A binder to this site on a HEPN domain-containing protein from Pseudomonadota faced a mixed chemical problem. The surface, a loop and its flanking helices, was rich in acidic side chains but also carried aromatic rings and aliphatic groups. An antibody Fv had to cover the nonpolar parts without burying carboxylates that had no partner. All the structures and binding effects described here came from computation, not measurement.

Target sequence: MMALSKVDFGKMLAVKLCESHDLVKLSRWAYEIFLENQKALDPKLREVLLDLSRIEDSPEFEYTIDELKNLAKELQN

Starting Fv: VH: QVQLQQPGAELVKPGASVKLSCKASGYTFSRAFMHWVKQRPGRGLEWIGRINELLNIIAYNEKFKSKATLTVDKPSSTAYMALSSLTSADSAVYYCARTEAVNGVIKMYWGQGTTLTVSS VL: QAVVTQESALTTSPGETVTLTCRSSTGAVTTSNYANWVQEKPDHLFTGLIGGTSNRLPGVPARFSGSLIGDKAALTITGGQTEDEAIYFCALRYGATNVFGGGTKLTVL

Structure prediction before any mutation:
């Protein structure tokens, strides 16, 4: 089985953002992905997952949905 | 404590570009933004933009989108703001300011500012 | 772009309570605007006071508090002191961007 790539996660994030704009759910989803993959994560993807997983801890530092969509696009490059 | 170091002054000619630096002392993995702020005498503060140091997620004040470019060099903990096509209206003091949340506690730090003079 | 408005000047006396306000041109200020308050003292000395509407930053004296009052964000100095003479800026967040108010010059006589 291949490790989760930045491109793979970028596609997953794009789909998730189309399904829901609930940042609490997004945060919890990102943490679950981190736990499932933590031993084989690309360093950039690890940073993305950990930052996203802490959204509900720091609502003042939330990204907008548009910023998250752009992040999803950048991960797929 | 975290400190933000900026050069005290820059003197440049109209039409040139300049790259202002803001070096953070220390190393951080916290959720943080580095903000850039312009101050001209008698005109208060203008928010230029901010960058997330970890992910390079950037937001700009629309007024400054064609003027300023924000970047970060993570290994050196240094944020940069490049200003292009300089005119006398760009003469100001430019601050970097860092906001961060550490275990839910909000912290804010300000640099001492760089005085930019655009003069022929 | 939104315009953020503050009193241009206020005067108070040592021991008195003063409230500075921060109004948005787009409507009522809410917690989603994450109001920040910053103090400027002579020679461009900036100190953060309040983040996220009401969170007093570490090291800030307890006499400073942030809140929402009516349609505005507010900074209240309870029992003001002579060293509180300064210019106070608020900043309001709109989506991913921020807008500073014009600043309030507080004089303590």
């Amino acid at each position: 089985m291949m490790a989760l790539s930045k491109v793979d996660f970028g596609k997953m994030l794009a789909v998730k953002l189309c399904e829901s704009h609930d940042l609490v759910k997004l945060s919890r989803w990102a943490y679950e992905i981190f736990l499932e993959n933590q031993k084989a994560l690309d360093p950039k993807l690890r940073e993305v997952l950990l930052d996203l997983s802490r959204i509900e801890d720091s609502p003042e530092f939330e990204y907008t949905i548009d910023e998250l969509k752009n992040l999803a696009k950048e991960l797929q490059n | 404590q975290v400190q933000l170091q900026q050069p005290g002054a820059e003197l440049v000619k109209p039409g040139a570009s300049v790259k202002l630096s803001c070096k953070a002392s220390g190393y951080t993995f916290s959720r943080a933004f580095m903000h850039w702020v312009k101050q001209r005498p008698g005109r208060g503060l203008e928010w230029i933009g901010r960058i997330n140091e970890l992910l390079n997620i950037i937001a700009y004040n629309e007024k400054f989108k064609s003027k300023a470019t924000l970047t970060v060099d993570k290994p050196s903990s240094t944020a940069y703001m490049a200003l292009s096509s300089l005119t006398s209206a760009d003469s100001a003091v430019y601050y970097c300011a860092r906001t961060e949340a550490v275990n839910g506690v909000i912290k804010m730090y300000w640099g001492q500012g760089t005085t930019l003079t655009v003069s022929s | 772009q939104a315009v953020v408005t503050q009193e241009s000047a206020l005067t108070t006396s040592p021991g008195e309570t003063v409230t500075l306000t921060c109004r948005s041109s787009t409507g009522a200020v809410t917690t989603s605007n994450y109001a920040n308050w910053v103090q400027e003292k002579p020679d461009h000395l900036f100190t953060g006071l309040i983040g996220g509407t009401s969170n007093r930053l570490p090291g800030v004296p307890a006499r400073f508090s942030g809140s929402l009052i009516g349609d505005k964000a507010a900074l209240t100095i309870t029992g003001g002191q002579t060293e509180d003479e300064a210019i106070y800026f608020c900043a309001l967040r709109y989506g991913a961007t921020n807008v500073f108010g014009g600043g309030t010059k507080l004089t303590v006589l």

Numbering runs sequentially along each chain, rather than following an antibody scheme. In the starting model, heavy R31 in CDR-H1, R50 in CDR-H2 and framework K74 formed salt bridges with target D51, E67 and E47, respectively. The heavy chain also surrounded target F61 and Y63, while the light chain met the loop around target E60.

## Variant 1: heavy 54 and 55

Heavy L54E and L55F together gave a large predicted loss. In CDR-H2, L54 had only grazed target K44 and E47, whereas L55 had rested against target E47, V48, D51 and Y63. The variant could not be placed reliably, so its contacts were unknown. A carboxylate near E47 might have been repelled, or the rigid ring might have fitted poorly. The starting design stayed.

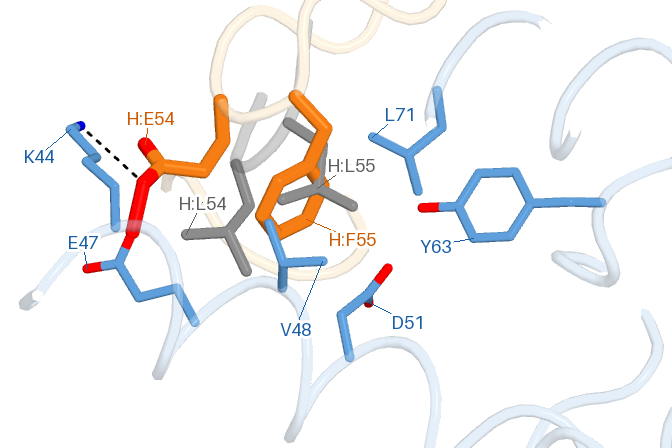
Heavy L54E and L55F near target E47, V48, D51 and Y63, with old side chains in gray, new ones in orange and target residues in blue. Only one of the repeated predictions is pictured each time, with dashes for its possible hydrogen bonds; the description keeps to bonds found in a majority of the models.

## Variant 2: light 52 and 95

Light G52I with G95N was predicted to be harmful and was dropped. G52 in CDR-L2 had hydrogen-bonded through its backbone to target E60, and G95 in CDR-L3 had brushed target T64. No dependable binding mode emerged. Glycine permits close approach and unusual backbone angles, either of which a side chain might have spoiled.

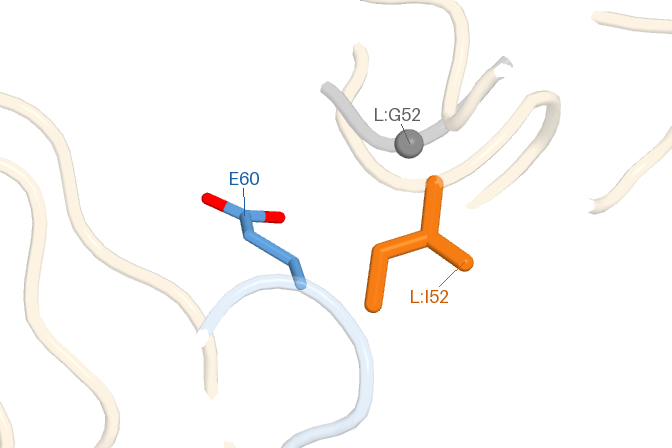
Light G52I beside target E60.

## Variant 3: heavy 32 and 101

A predicted gain came from heavy A32G and A101S, and this became the best design so far. Position 32 in CDR-H1 remained marginal to target F61. In CDR-H3, S101 kept alanine's contact with F61 and added a hydrogen bond to target S58, while heavy I106 came against F61 too. Heavy R31 lost its packing against target D51, and light Y34 its bond to the target P59 backbone. A small hydroxyl plausibly suited the loop's polar edge, although the glycine could also have contributed.

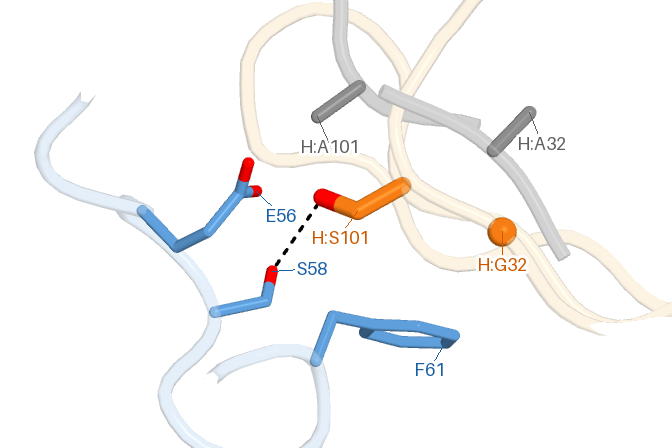
Heavy A101S and A32G near target S58 and F61.

## Variant 4: heavy 55 and 101

Combining heavy L55R with S101D produced a predicted loss, and neither was kept. R55 gained a salt bridge to target D51 and a hydrogen bond to the target F61 backbone, but gave up leucine's contact with target V48. Heavy F33 and N52 both lost hold of target Y63. D101 still bonded to target S58, but put negative charge near target D57. Repulsion and poorer packing may have outweighed the new salt bridge.

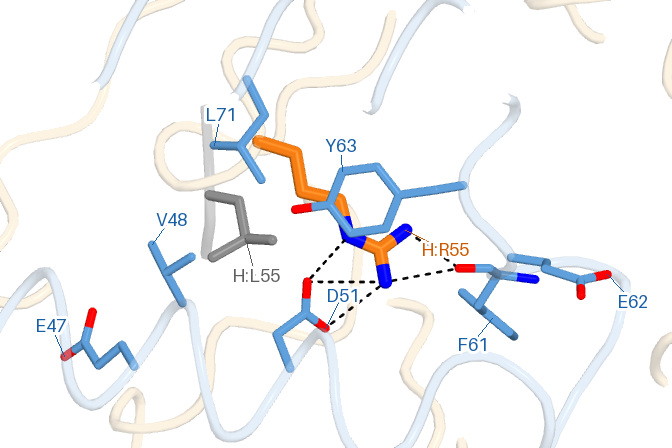
Heavy L55R among target V48, D51, F61 and Y63.

## Variant 5: heavy 54 and 57

Heavy L54N and I57H were predicted to be very harmful and were discarded. L54 had been peripheral, but I57, also in CDR-H2, had lain against target Y63 and E67. With no trustworthy pose, the cause stayed uncertain; a polar imidazole may have been a poor substitute for isoleucine's branched hydrocarbon.

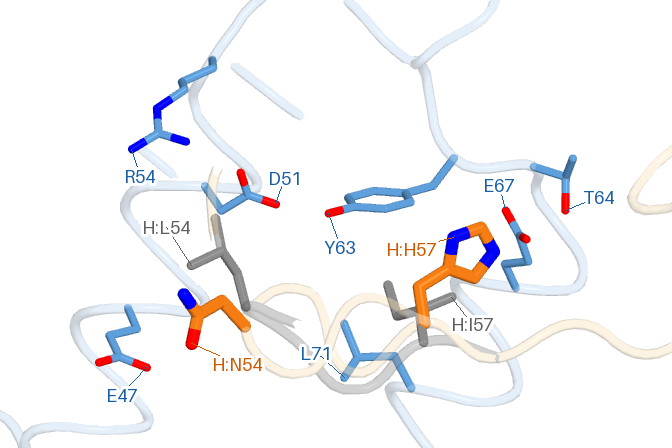
Heavy I57H and L54N near target E47, Y63 and E67, with the variant overlaid on the earlier design's pose.

## Variant 6: heavy 33 and 52

Heavy F33W with N52S was predicted to be helpful and became the best design so far. In CDR-H1, tryptophan retained phenylalanine's contacts with target F61 and Y63, reached target E62 and hydrogen-bonded to Y63. In CDR-H2, serine stayed against Y63 without asparagine's hydrogen bond. The smaller neighbor may have made room for the indole, so the edits could have cooperated. Heavy R31 and light Y34 recovered their earlier lost contacts, and the R31 backbone bonded to target R54, though heavy I106 left F61.

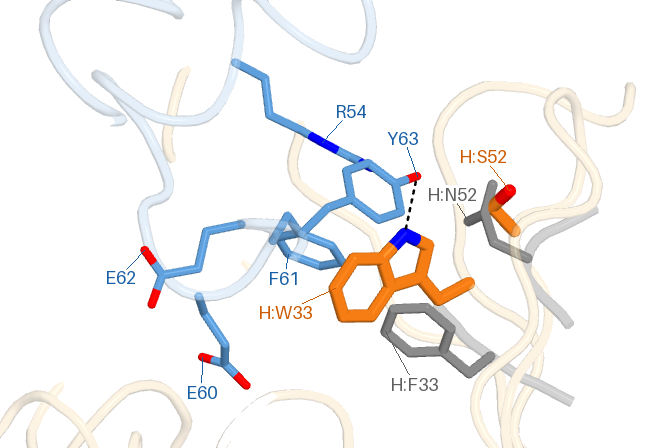
Heavy F33W and N52S beside target F61, E62 and Y63.

## Variant 7: heavy 33 and 57

A large predicted loss followed heavy W33F and I57A, so both were set aside. Phenylalanine still met target F61 and Y63, but lost the E62 contact and the hydrogen bond to Y63. Alanine no longer reached target L71, which heavy L55 now touched. Shrinking both side chains probably left Y63 less well enclosed.

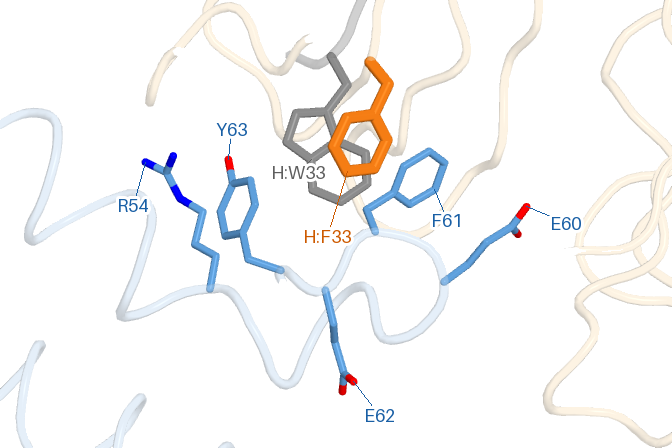
Heavy W33F next to target F61, E62 and Y63.

## Variant 8: heavy 31 and light 93

Heavy R31I and light R93N brought a steep predicted loss and were not retained. R31 had lain against target L50 and D51 and bonded to the L50 backbone, while R93 in CDR-L3 had bonded to the target E60 backbone. The resulting complex was too uncertain to interpret. Both edits removed a long hydrogen-bond donor and a positive charge, probably costly against an acidic surface.

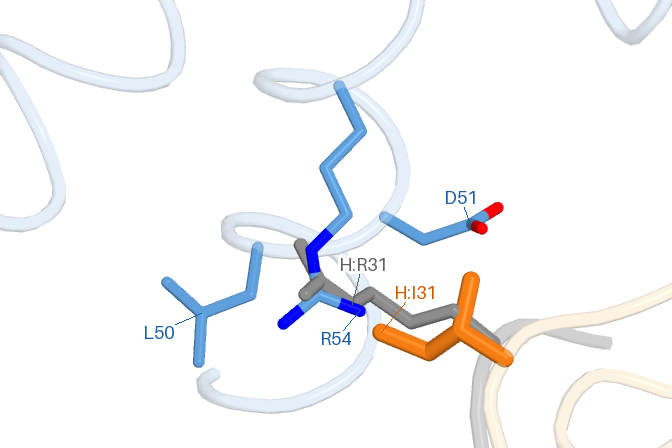
Heavy R31I near target L50, D51 and R54.

## Variant 9: heavy 59 and light 95

The pairing of heavy A59K and light G95Y was predicted to be severely harmful and went no further. A59 in CDR-H2 had only skimmed target E67, as G95 had target T64. Lysine might have complemented the glutamate, but no reliable pose was found. Crowding was possible, since both small residues had grown considerably.

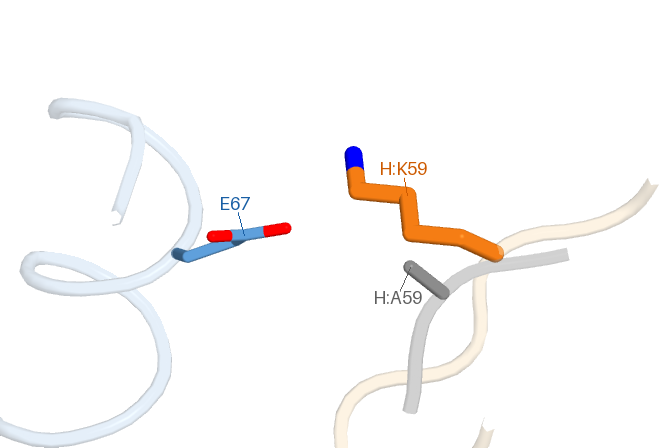
Heavy A59K beside target E67.

## Variant 10: heavy 99 and light 34

Heavy T99F and light Y34V delivered a large predicted gain, making this the best design so far. In CDR-H3, threonine had touched target F61, whereas phenylalanine covered E60 as well. In CDR-L1, valine stayed against target P59 and E60 but gave up tyrosine's hydrogen bonds to the P59 backbone and E62. Heavy S101 switched its hydrogen bond from target S58 to D57 and also met R54, while heavy W33 lost its bond to Y63. Better nonpolar fit around the loop may have more than repaid the lost bonds.

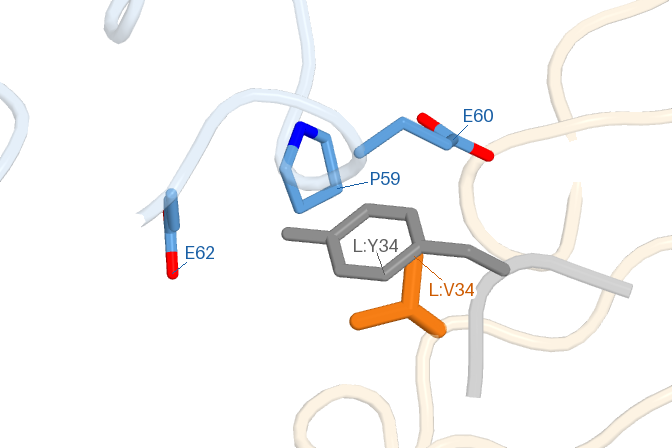
Light Y34V alongside target P59, E60 and E62.

## Variant 11: light 51 and 93

Light G51V with R93F caused a large predicted loss and was rejected. Framework G51 had sat just within reach of target E60, and R93 had been bonding to the backbone of target P59 and E62. The model gave no credible placement. Phenylalanine could not have supplied those bonds, and valine might have crowded E60.

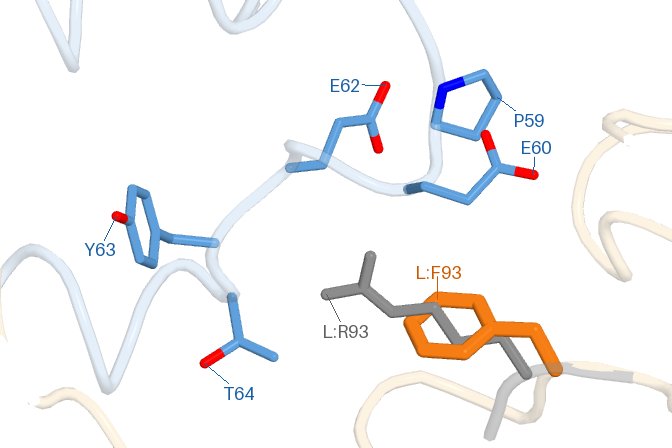
Light R93F near target P59, E60 and E62.

## Variant 12: heavy 56 and light 34

For heavy N56G and light V34Y, the result was a predicted loss, so neither was carried forward. Position 56 in CDR-H2 made no persistent target contact with either residue. Tyrosine regained its bonds to target P59 and E62, but heavy F99 lost E60, and heavy S101 returned from target D57 to S58. This suggested that valine let CDR-H3 seat better, although the glycine might instead have unsettled CDR-H2.

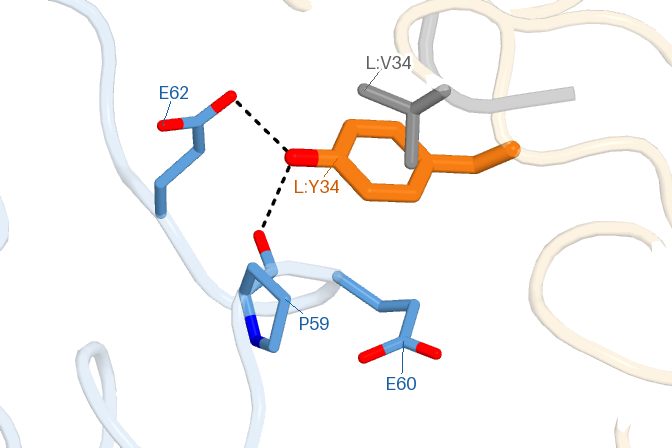
Light V34Y against target P59, E60 and E62.

## Variant 13: heavy 52 and light 52

Heavy S52L and light G52F were predicted to do substantial harm and were left behind. The serine had by then been hydrogen-bonding to target Y63, and the glycine backbone to target E60. No convincing pose remained. Leucine could not replace the hydroxyl, and phenylalanine, like isoleucine earlier, may have been too bulky at light 52.

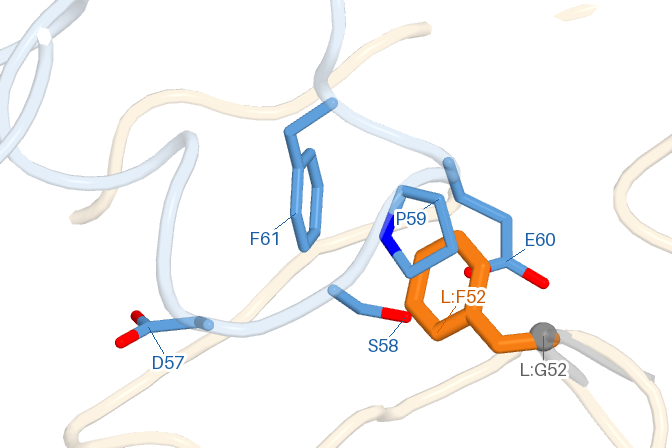
Light G52F near target P59, E60 and F61, with the variant overlaid on the earlier design's pose.

## Variant 14: heavy 50 and 52

With heavy R50N and S52T came a large predicted loss, and the best design so far stood. Asparagine, shorter and neutral, lost the salt bridge to target E67 and found no lasting replacement. Threonine touched target Y63 without serine's hydrogen bond, and light R93 let go of the target P59 backbone. The salt bridge seemed the likelier cost, since a design had earlier improved without a hydrogen bond from heavy 52.

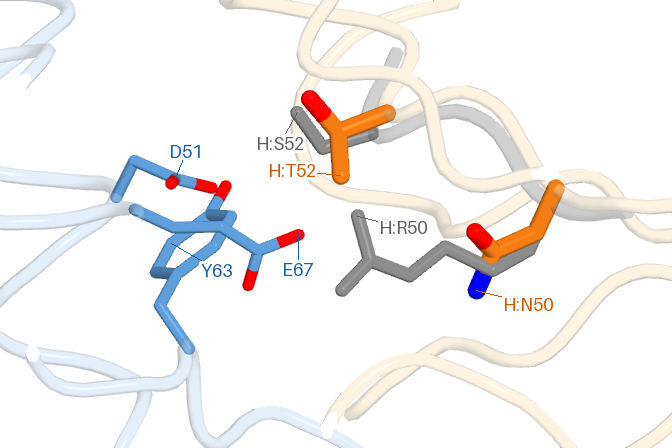
Heavy S52T and R50N near target Y63 and E67.

## Variant 15: heavy 54 and light 36

Heavy L54R plus light N36Y was predicted to be strongly harmful and was not adopted. R54 of the heavy chain formed a salt bridge with target E47 and reached D51, but approached the like charge of the target's own R54. In CDR-L1, tyrosine lost asparagine's hydrogen bond to target E60. Heavy R31 also parted from target L50, and heavy W33 from E62. Repulsion, a less well satisfied E60, or both could have been responsible.

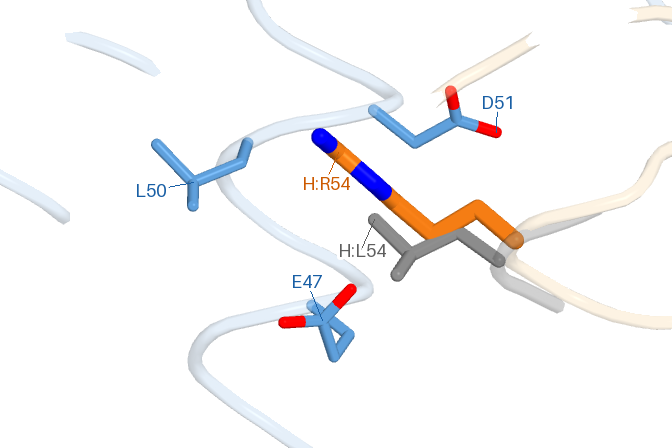
Heavy L54R near target E47, L50 and D51.

## The overall best design

Variant 10 was the best overall, with a confidently modelled interface and a large predicted gain over the start. It carried heavy A32G, F33W, N52S, T99F and A101S, together with light Y34V.

Final Fv: VH: QVQLQQPGAELVKPGASVKLSCKASGYTFSRGWMHWVKQRPGRGLEWIGRISELLNIIAYNEKFKSKATLTVDKPSSTAYMALSSLTSADSAVYYCARFESVNGVIKMYWGQGTTLTVSS VL: QAVVTQESALTTSPGETVTLTCRSSTGAVTTSNVANWVQEKPDHLFTGLIGGTSNRLPGVPARFSGSLIGDKAALTITGGQTEDEAIYFCALRYGATNVFGGGTKLTVL

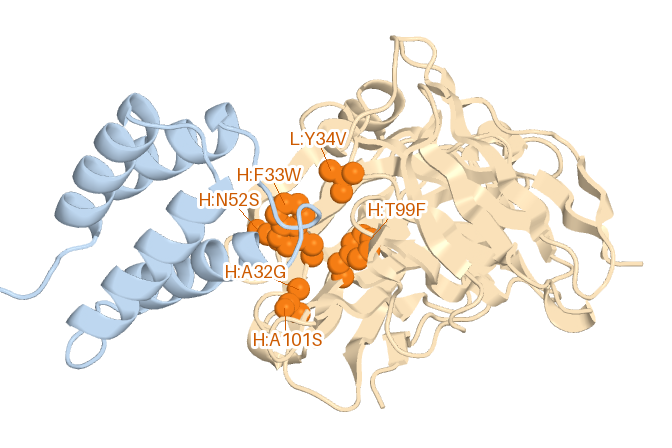
The whole final complex, with the target in pale blue, the binder in pale orange and side chains that differ from the start as orange spheres.

Because edits came in pairs, individual preferences remained inferences. The predictions favored aromatic residues at heavy 33 and 99 around target F61 and Y63, with aliphatic heavy L55 and I57 against the helices and a compact light V34 by target P59. Small hydroxyls suited heavy 52 and 101, with serine facing target Y63 and D57, respectively. Target E60 was best served by light N36 and the backbone of light G52. The favored designs also kept heavy R50 and K74 opposite target E67 and E47, and heavy R31 and light R93 bonded to the target backbone.

The predictions argued against enlarging light glycines 51, 52 and 95, replacing those arginines, or making heavy L54 polar or charged. They also disfavored placing like charges near target D57 or R54, and a new salt bridge did not rescue a design that lost contacts elsewhere. What they favored was close packing around the loop's aromatic rings, with existing polar partners preserved around its carboxylates.